# Mutating a minibinder against a DUF306 protein

The surface this binder covers is a stretch of beta strands and adjoining loops on a DUF306 domain-containing protein from Odoribacteraceae. Charged and polar side chains share it with a phenylalanine, a tyrosine and a methionine. The binder, a helical protein of 69 residues, meets it mainly through its second and fourth helices.

Target sequence: MKTILFLILIGLGVTACNSSRNIVKLTGVKWVLEKLDGKPLQMKENGNKVYIHFNDTEKRADGMAGCNRFFGGYELDGKTLKFSQMGSTRMACPDMEVESAFFKMLENTDRFEIKDHTLLLMNRNQVLAEFKSEPLKEK

Starting binder: SDEEYRRLERRYERMKRENPRGYRDFRSFLEGEFGEALDEGELRRKMREFYKKNPRELQAIFEALEAAQ

Backbone model:
Amino acid sequence: MKTILFLILIGLGVTACNSSRNIVKLTGVKWVLEKLDGKPLQMKENGNKVYIHFNDTEKRADGMAGCNRFFGGYELDGKTLKFSQMGSTRMACPDMEVESAFFKMLENTDRFEIKDHTLLLMNRNQVLAEFKSEPLKEK
Amino acid sequence: SDEEYRRLERRYERMKRENPRGYRDFRSFLEGEFGEALDEGELRRKMREFYKKNPRELQAIFEALEAAQ
Repeated sequence: MKTILFLILIGLGVTACNSSRNIVKLTGVKWVLEKLDGKPLQMKENGNKVYIHFNDTEKRADGMAGCNRFFGGYELDGKTLKFSQMGSTRMACPDMEVESAFFKMLENTDRFEIKDHTLLLMNRNQVLAEFKSEPLKEK
Repeated sequence: SDEEYRRLERRYERMKRENPRGYRDFRSFLEGEFGEALDEGELRRKMREFYKKNPRELQAIFEALEAAQ
């Protein structure tokens, strides 16, 4: 008589915590820029926030770069992150310096880190920009 | 103006039919702008709301999405 032991079912206790509690992830949040090239972002009181929004469906990103909106693709592999084919609106703005620096930062990005509610965009070990999350509301 | 907005609504409907990536980028943009997930009915209402505050910007967004196609 072969005794099949009931032992293996306990080994599947690695059910990932399905907590609805929001672990902050790259996608599904609005990442508001706070620092660029190590310097706090200075925005005019009536200016829009500079931000990135990552969409997981087709690996598209969009947001506000200063005065102009942008959209494009991104590639994600573990901690590696690269932006591609960025387009933008072409409105004339009094201060293009932040926008130009922002797009250059995106071009130079090759990886990211998320710690708590902070997103770091990086090149190798250099932090290029810091963002804070603003979660999107669910329906 | 009402005529300008109706022209933008026609561009929106054309984008839905003929530029699926542009449509998804547009939805994602409005979701980021308003900080919430949007279904189709909500998307239309938010598009109107955004237009009232930012009419030139909405036009520029459609131009950019169309040019990227």

Every structure and binding effect described here is computed, not measured. All mutations are in the binder, and each mutant is built on and compared with the template, meaning the best design so far.

1. What happens on changing tyrosine 12 to leucine, at a helix 1 position with no lasting hold on the target? Predicted binding is stronger, and this mutant becomes the template. The leucine makes no regular contact either, and binder Glu57 stops resting against target Arg69, so the contacts do not explain the gain.

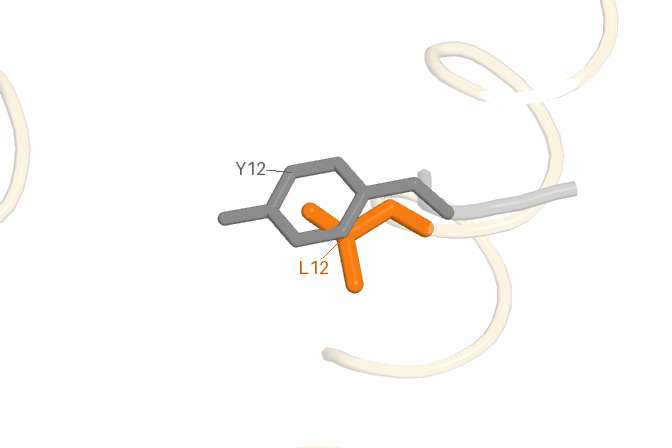
Tyrosine 12 to leucine, with the old side chain gray and the new one orange; target residues, blue in close-ups, are too distant to appear here. Each close-up shows one of several predicted models, with close polar atoms joined by dashes; a bond that most other predictions lack is treated as absent in the text.

2. What about glycine 35 to tyrosine, in a loop whose backbone hydrogen-bonds to the backbone of target Lys137? Predicted affinity decreases sharply, and the template stays. The mutant cannot be placed reliably on the target. Glycine allows backbone angles that other residues find costly, and the loop may need that freedom to meet its partner.

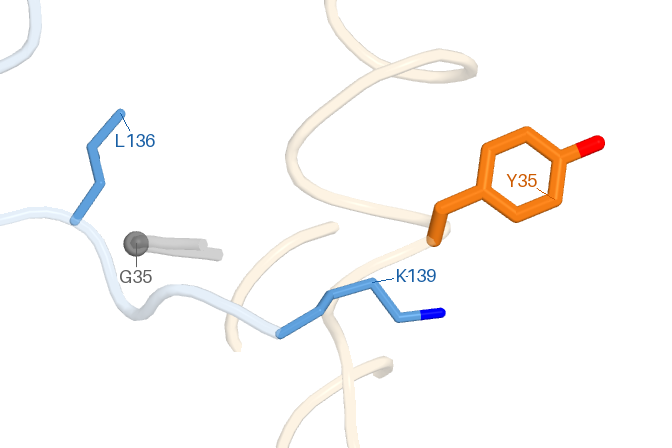
Glycine 35 to tyrosine, laid onto the template's pose beside target Leu136 and Lys139.

3. How do serine 28 to asparagine and glycine 32 to serine fare together in helix 2? Binder Ser28 hydrogen-bonds to target His53 and Asp62, and the Gly32 backbone to target Lys30. The predicted effect is positive, and both mutations join the template. The new Ser32 keeps the backbone bond, takes over the bonds to His53 and Asp62, and lies against target Tyr51, while Asn28 touches and hydrogen-bonds to target Asn55. Binder Phe29 loses contact with target Phe71. The wider polar network probably accounts for the gain, though neither mutation can be credited alone.

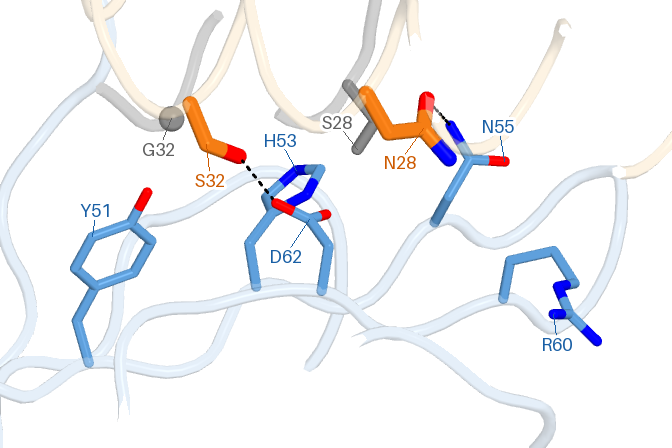
Serine 28 to asparagine and glycine 32 to serine, with target Tyr51, His53, Asn55, Arg60 and Asp62.

4. What follows from glutamate 33 to leucine with alanine 60 to serine? In helix 2, Glu33 forms a salt bridge with target Arg69; in helix 4, Ala60 sits against target Thr89 and Met91. The mutant is far inferior by the score and is dropped. No dependable binding arrangement emerges. Losing a charge partner for the arginine could be responsible, as could putting a hydroxyl into a snug contact, or both.

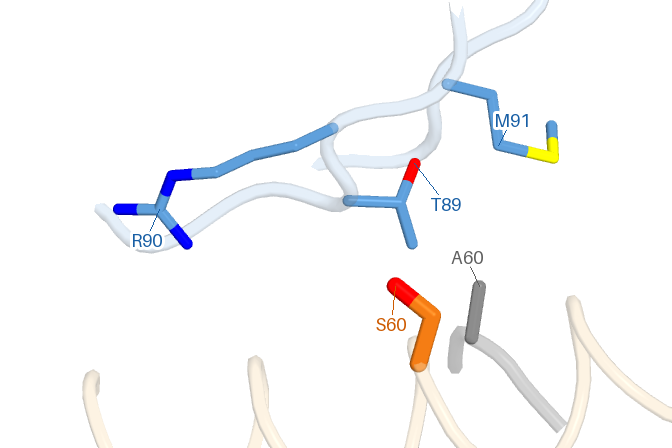
Alanine 60 to serine, near target Thr89, Arg90 and Met91.

5. What does aspartate 25 to tryptophan do, where the helix 2 aspartate pairs with the charge of target Arg60 and touches target Phe71? Predicted binding is much weaker, so the template is kept. The tryptophan contacts Phe71 and hydrogen-bonds to target Asp62, but the salt bridge is gone and the binder shifts. Its Arg21 leaves target Arg60, and its Asn28 leaves target Asn55. The lost charge and the added bulk probably both contribute.

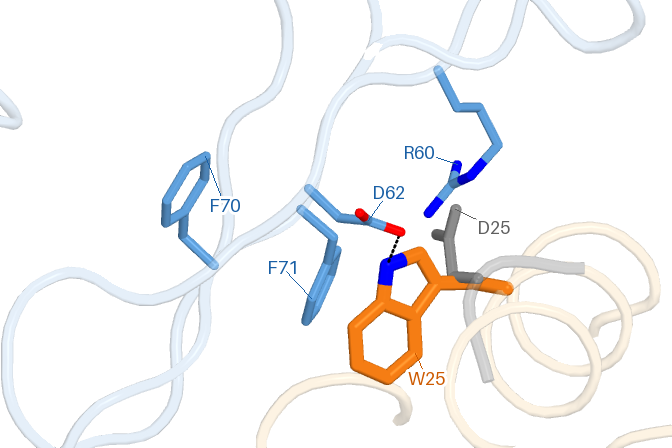
Aspartate 25 to tryptophan, with target Arg60, Asp62, Phe70 and Phe71.

6. How does the design respond to glutamate 18 to asparagine, at a helix 1 site without a regular target partner? Predicted affinity is essentially unchanged, and the mutation is not kept. The asparagine also stays clear of the target, which likely explains why removing this charge matters little.

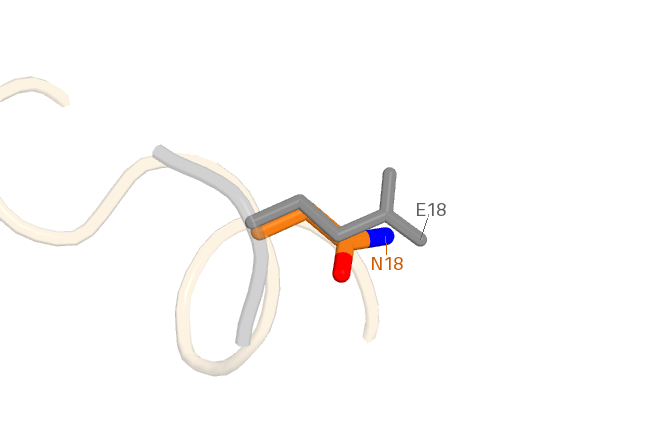
Glutamate 18 to asparagine, with no target residue near enough to draw.

7. What comes of leucine 65 to isoleucine, where helix 4 leans on target Phe71? The predicted effect is neutral, and the template retains leucine. Isoleucine meets the same ring, suggesting that this hydrophobic contact accepts either branching pattern.

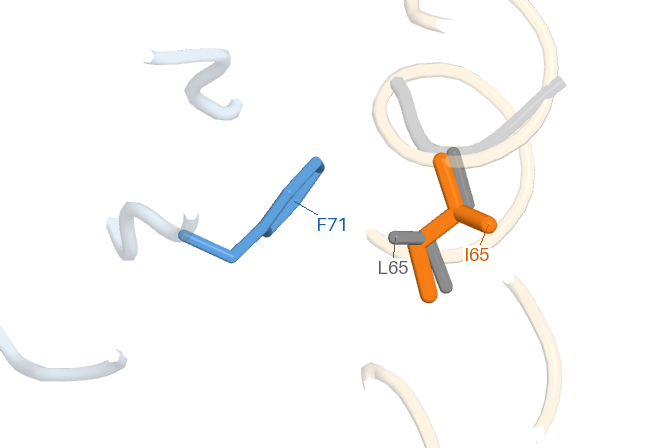
Leucine 65 to isoleucine, beside target Phe71.

8. What if aspartate 39 to glutamine is combined with isoleucine 61 to glutamine? The binder's loop residue Asp39 has no persistent target contact, while Ile61 in helix 4 presses on target Arg69 and Thr89. The mutant is about level by the score, and the template stands. Gln39 remains off the interface, and Gln61 only grazes target Arg69, Phe71 and Thr89. New packing of binder Glu57 against Arg69 and binder Ala68 against Phe71 may make up for the looser fit.

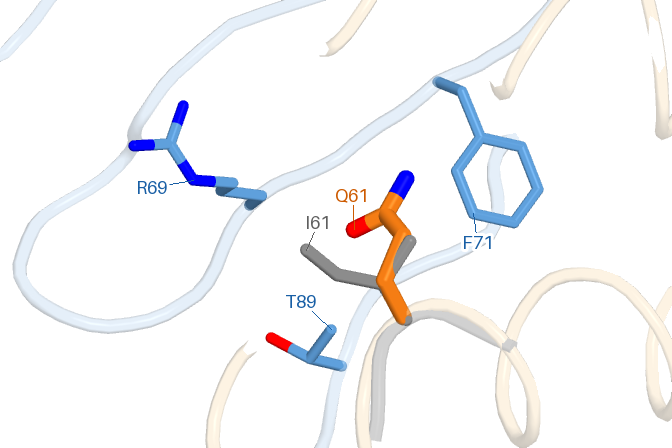
Isoleucine 61 to glutamine, with target Arg69, Phe71 and Thr89.

9. What is the result of arginine 21 to histidine plus arginine 24 to aspartate in helix 2? Binder Arg21 lies against target Arg60 despite their shared charge, and Arg24 makes a salt bridge with target Glu58. Predicted affinity decreases, and neither mutation is kept. His21 has no lasting contact, while Asp24 sets a negative charge beside Glu58, which now pairs with binder Arg27. Turning attraction into repulsion is a plausible cost, but it cannot be separated from the packing lost at position 21.

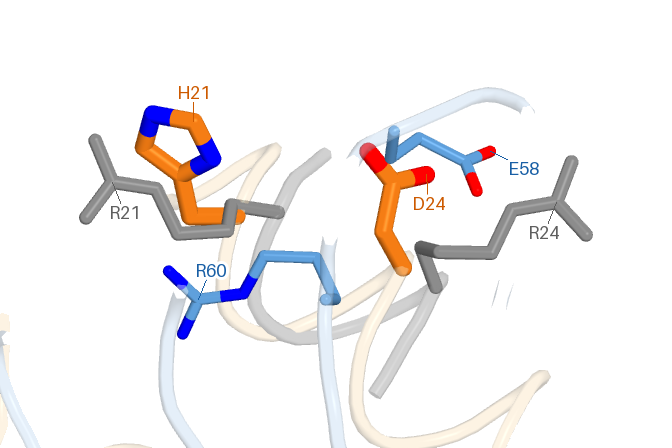
Arginine 21 to histidine and arginine 24 to aspartate, with target Glu58 and Arg60.

10. How does serine 32 to glutamate turn out? The serine touches target Tyr51 and hydrogen-bonds to target His53, Asp62 and, through its backbone, Lys30. The predicted effect is strongly negative, so serine stays. The glutamate holds on to His53 alone, and the bonds from binder Asn28 to target Asn55 and from binder Gly35 to target Lys137 disappear. A longer, negative side chain probably fits poorly so close to Asp62 and disturbs its neighbours.

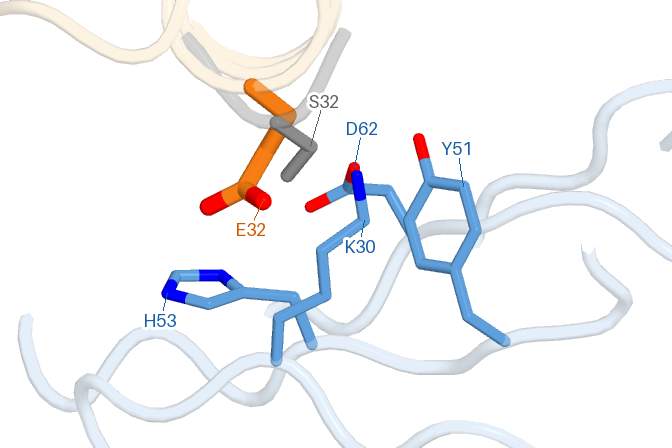
Serine 32 to glutamate, among target Lys30, Tyr51, His53 and Asp62.

11. What happens when isoleucine 61 to glutamine comes with alanine 64 to glutamine? Both original helix 4 residues touch target Thr89, and Ile61 also meets target Arg69. Predicted binding is far weaker, and the pair is discarded. The prediction offers no trustworthy placement from which to read contacts. Since Gln61 is tolerated in mutant 8, suspicion falls on the long side chain at position 64, either alone or together with Gln61.

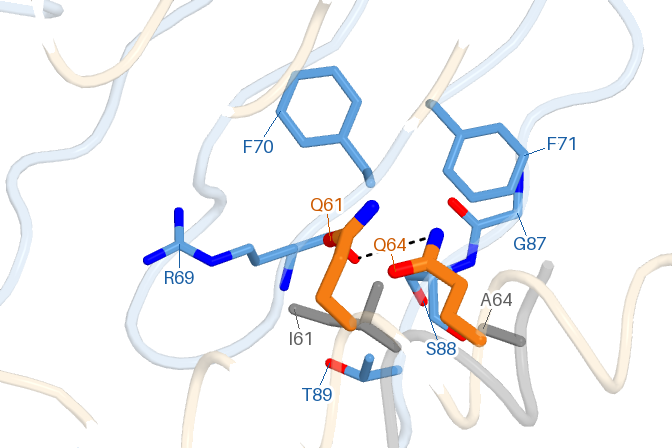
Isoleucine 61 to glutamine and alanine 64 to glutamine, near target Arg69, Phe71, Ser88 and Thr89.

12. What about aspartate 25 to isoleucine, replacing the residue that bridges to target Arg60 and rests on target Phe71? This mutant is inferior by the score and is set aside. Isoleucine keeps the ring contact but cannot form the salt bridge, and binder Asn28 trades target Asn55 for target Asp62. Both hydrophobic replacements at position 25 fall short while still touching Phe71, which suggests that the charge is what counts.

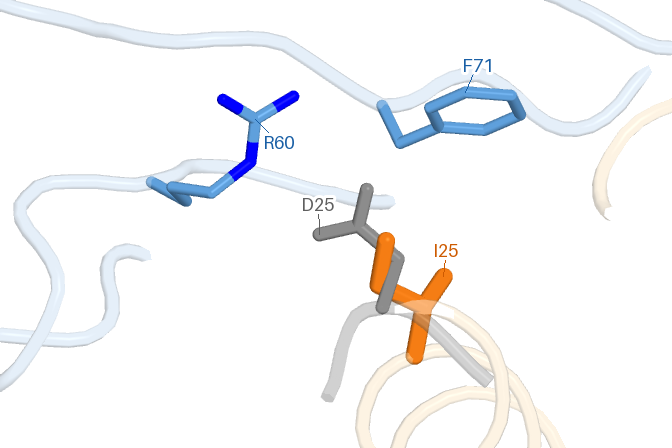
Aspartate 25 to isoleucine, with target Arg60 and Phe71.

13. What do phenylalanine 50 to leucine and alanine 64 to serine do together? Phe50 in helix 3 just brushes target Arg69, and binder Ala64 sits against target Thr89. The predicted effect is negative, leaving the template as it is. Leu50 loses touch with the target, while Ser64 meets target Phe71 and hydrogen-bonds to the backbone of target Ser88 and Thr89. Those bonds may not repay the cost of taking a hydroxyl out of water, or the binder may miss its aromatic ring.

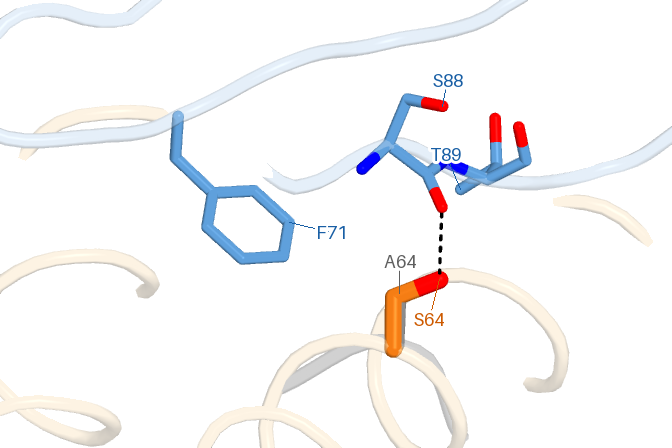
Alanine 64 to serine, with target Phe71, Ser88 and Thr89.

14. How does alanine 64 to isoleucine fare alone, at that same contact with target Thr89? Predicted affinity decreases, and alanine remains. Isoleucine reaches target Ser88 as well as Thr89, and binder Phe29 regains target Phe71, but binder Ile61 comes off Thr89. Along with mutants 11 and 13, this suggests a close-fitting spot that suits a small nonpolar side chain.

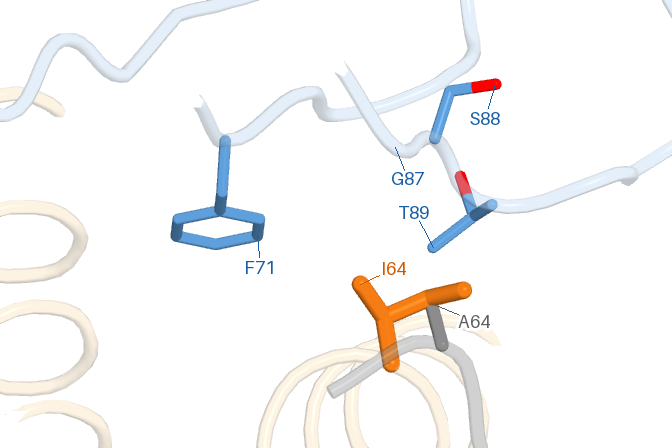
Alanine 64 to isoleucine, with target Phe71, Gly87, Ser88 and Thr89.

15. What follows from phenylalanine 29 to isoleucine, where the helix 2 ring lies against target Arg69? Predicted affinity increases, and the mutant becomes the template. Ile29 settles against target Asp62 instead, as does binder Asn28, while binder Glu33 and Phe50 now pack against Arg69. Removing the bulky ring may let the surrounding side chains fit the target more closely.

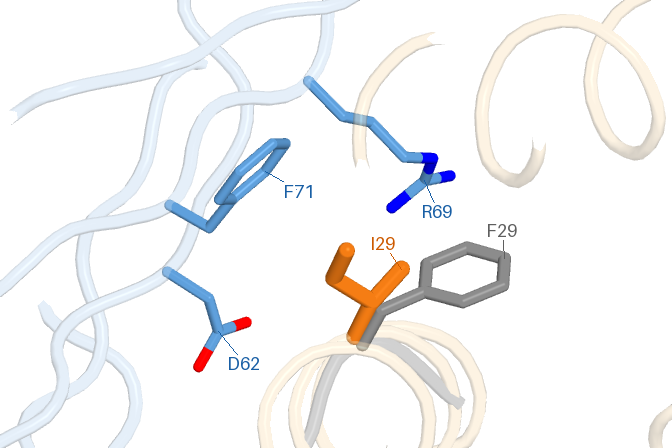
Phenylalanine 29 to isoleucine, with target Asp62, Arg69 and Phe71.

16. What comes of isoleucine 29 to leucine with alanine 37 to proline? Binder Ile29 contacts target Asp62, and Ala37, in a binder loop, skims target Lys137. Predicted binding is about the same, so the template does not change. Leu29 touches both Asp62 and Arg69 of the target, and Pro37 rests on target Lys139. Position 29 seems to accept either aliphatic residue, although the two mutations could be offsetting each other.

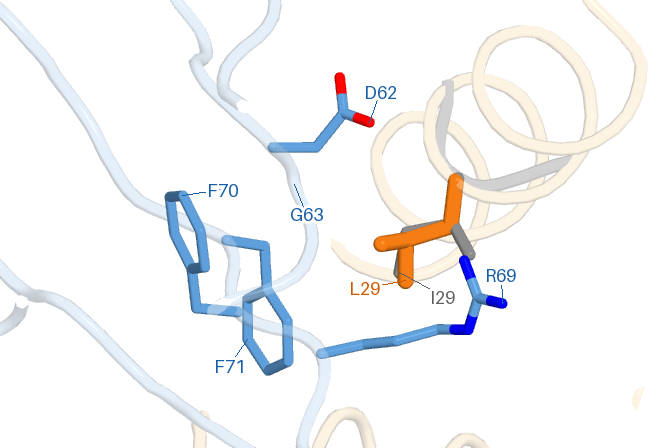
Isoleucine 29 to leucine, near target Asp62, Arg69 and Phe71.

17. What does glutamate 57 to arginine do in helix 4, where the glutamate forms a salt bridge with target Arg69 and lies along target Met91? Predicted binding is weaker, and the mutation is left out. The new arginine keeps Met91 and hydrogen-bonds to the backbone of target Cys67, but the salt bridge is lost. So are the bond from binder Ser32 to target His53 and the packing of binder Phe50 on Arg69. The likely reason is that Arg69 favors an acidic neighbour over another positive charge.

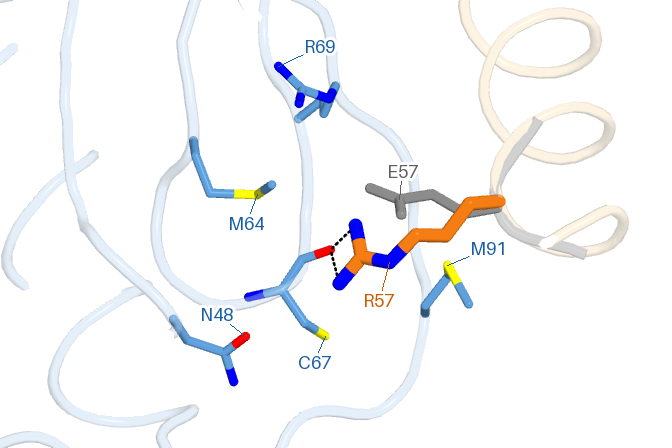
Glutamate 57 to arginine, near target Cys67, Arg69 and Met91.

The best design overall is mutant 15, whose predicted binding is much stronger than that of the starting binder and whose interface is modelled with confidence. It carries tyrosine 12 to leucine, serine 28 to asparagine, phenylalanine 29 to isoleucine and glycine 32 to serine.

Final binder: SDEEYRRLERRLERMKRENPRGYRDFRNILESEFGEALDEGELRRKMREFYKKNPRELQAIFEALEAAQ

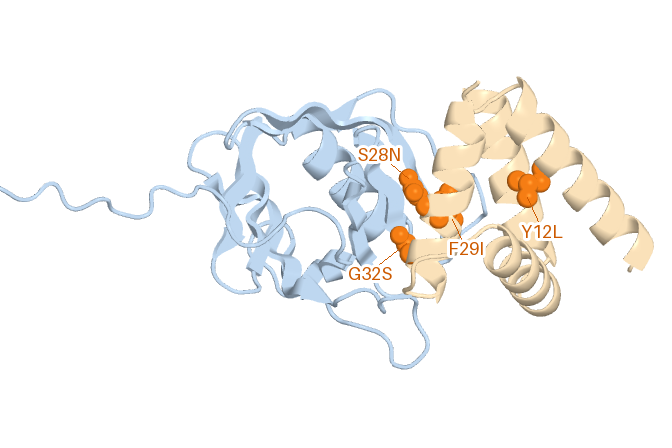
The final complex, with the target pale blue, the binder pale orange and the side chains that differ from the start as orange spheres.

For this target, the predictions favor a binder whose helix 2 matches the charges and polar groups facing it. That means binder Asp25 opposite target Arg60, and probably binder Arg24 opposite target Glu58. Compact polar residues, Asn28 and Ser32, supply hydrogen bonds to the target's Asn55, His53 and Asp62, and an aliphatic residue is preferred to phenylalanine at binder position 29. Target Arg69 is best served by acidic partners, binder Glu57 and probably Glu33.

Along helix 4, the predictions favor alanine at 64, and possibly at 60, against the target loop carrying Thr89, with leucine or isoleucine at 65 to cover target Phe71. Position 61 appears more forgiving. Elsewhere in the binder they favor glycine at 35 and, for reasons the contacts leave open, leucine at 12. They argue against hydrophobic replacements at 25, a long acidic side chain at 32, bulk at 35 or 64, and reversing the charges that form salt bridges.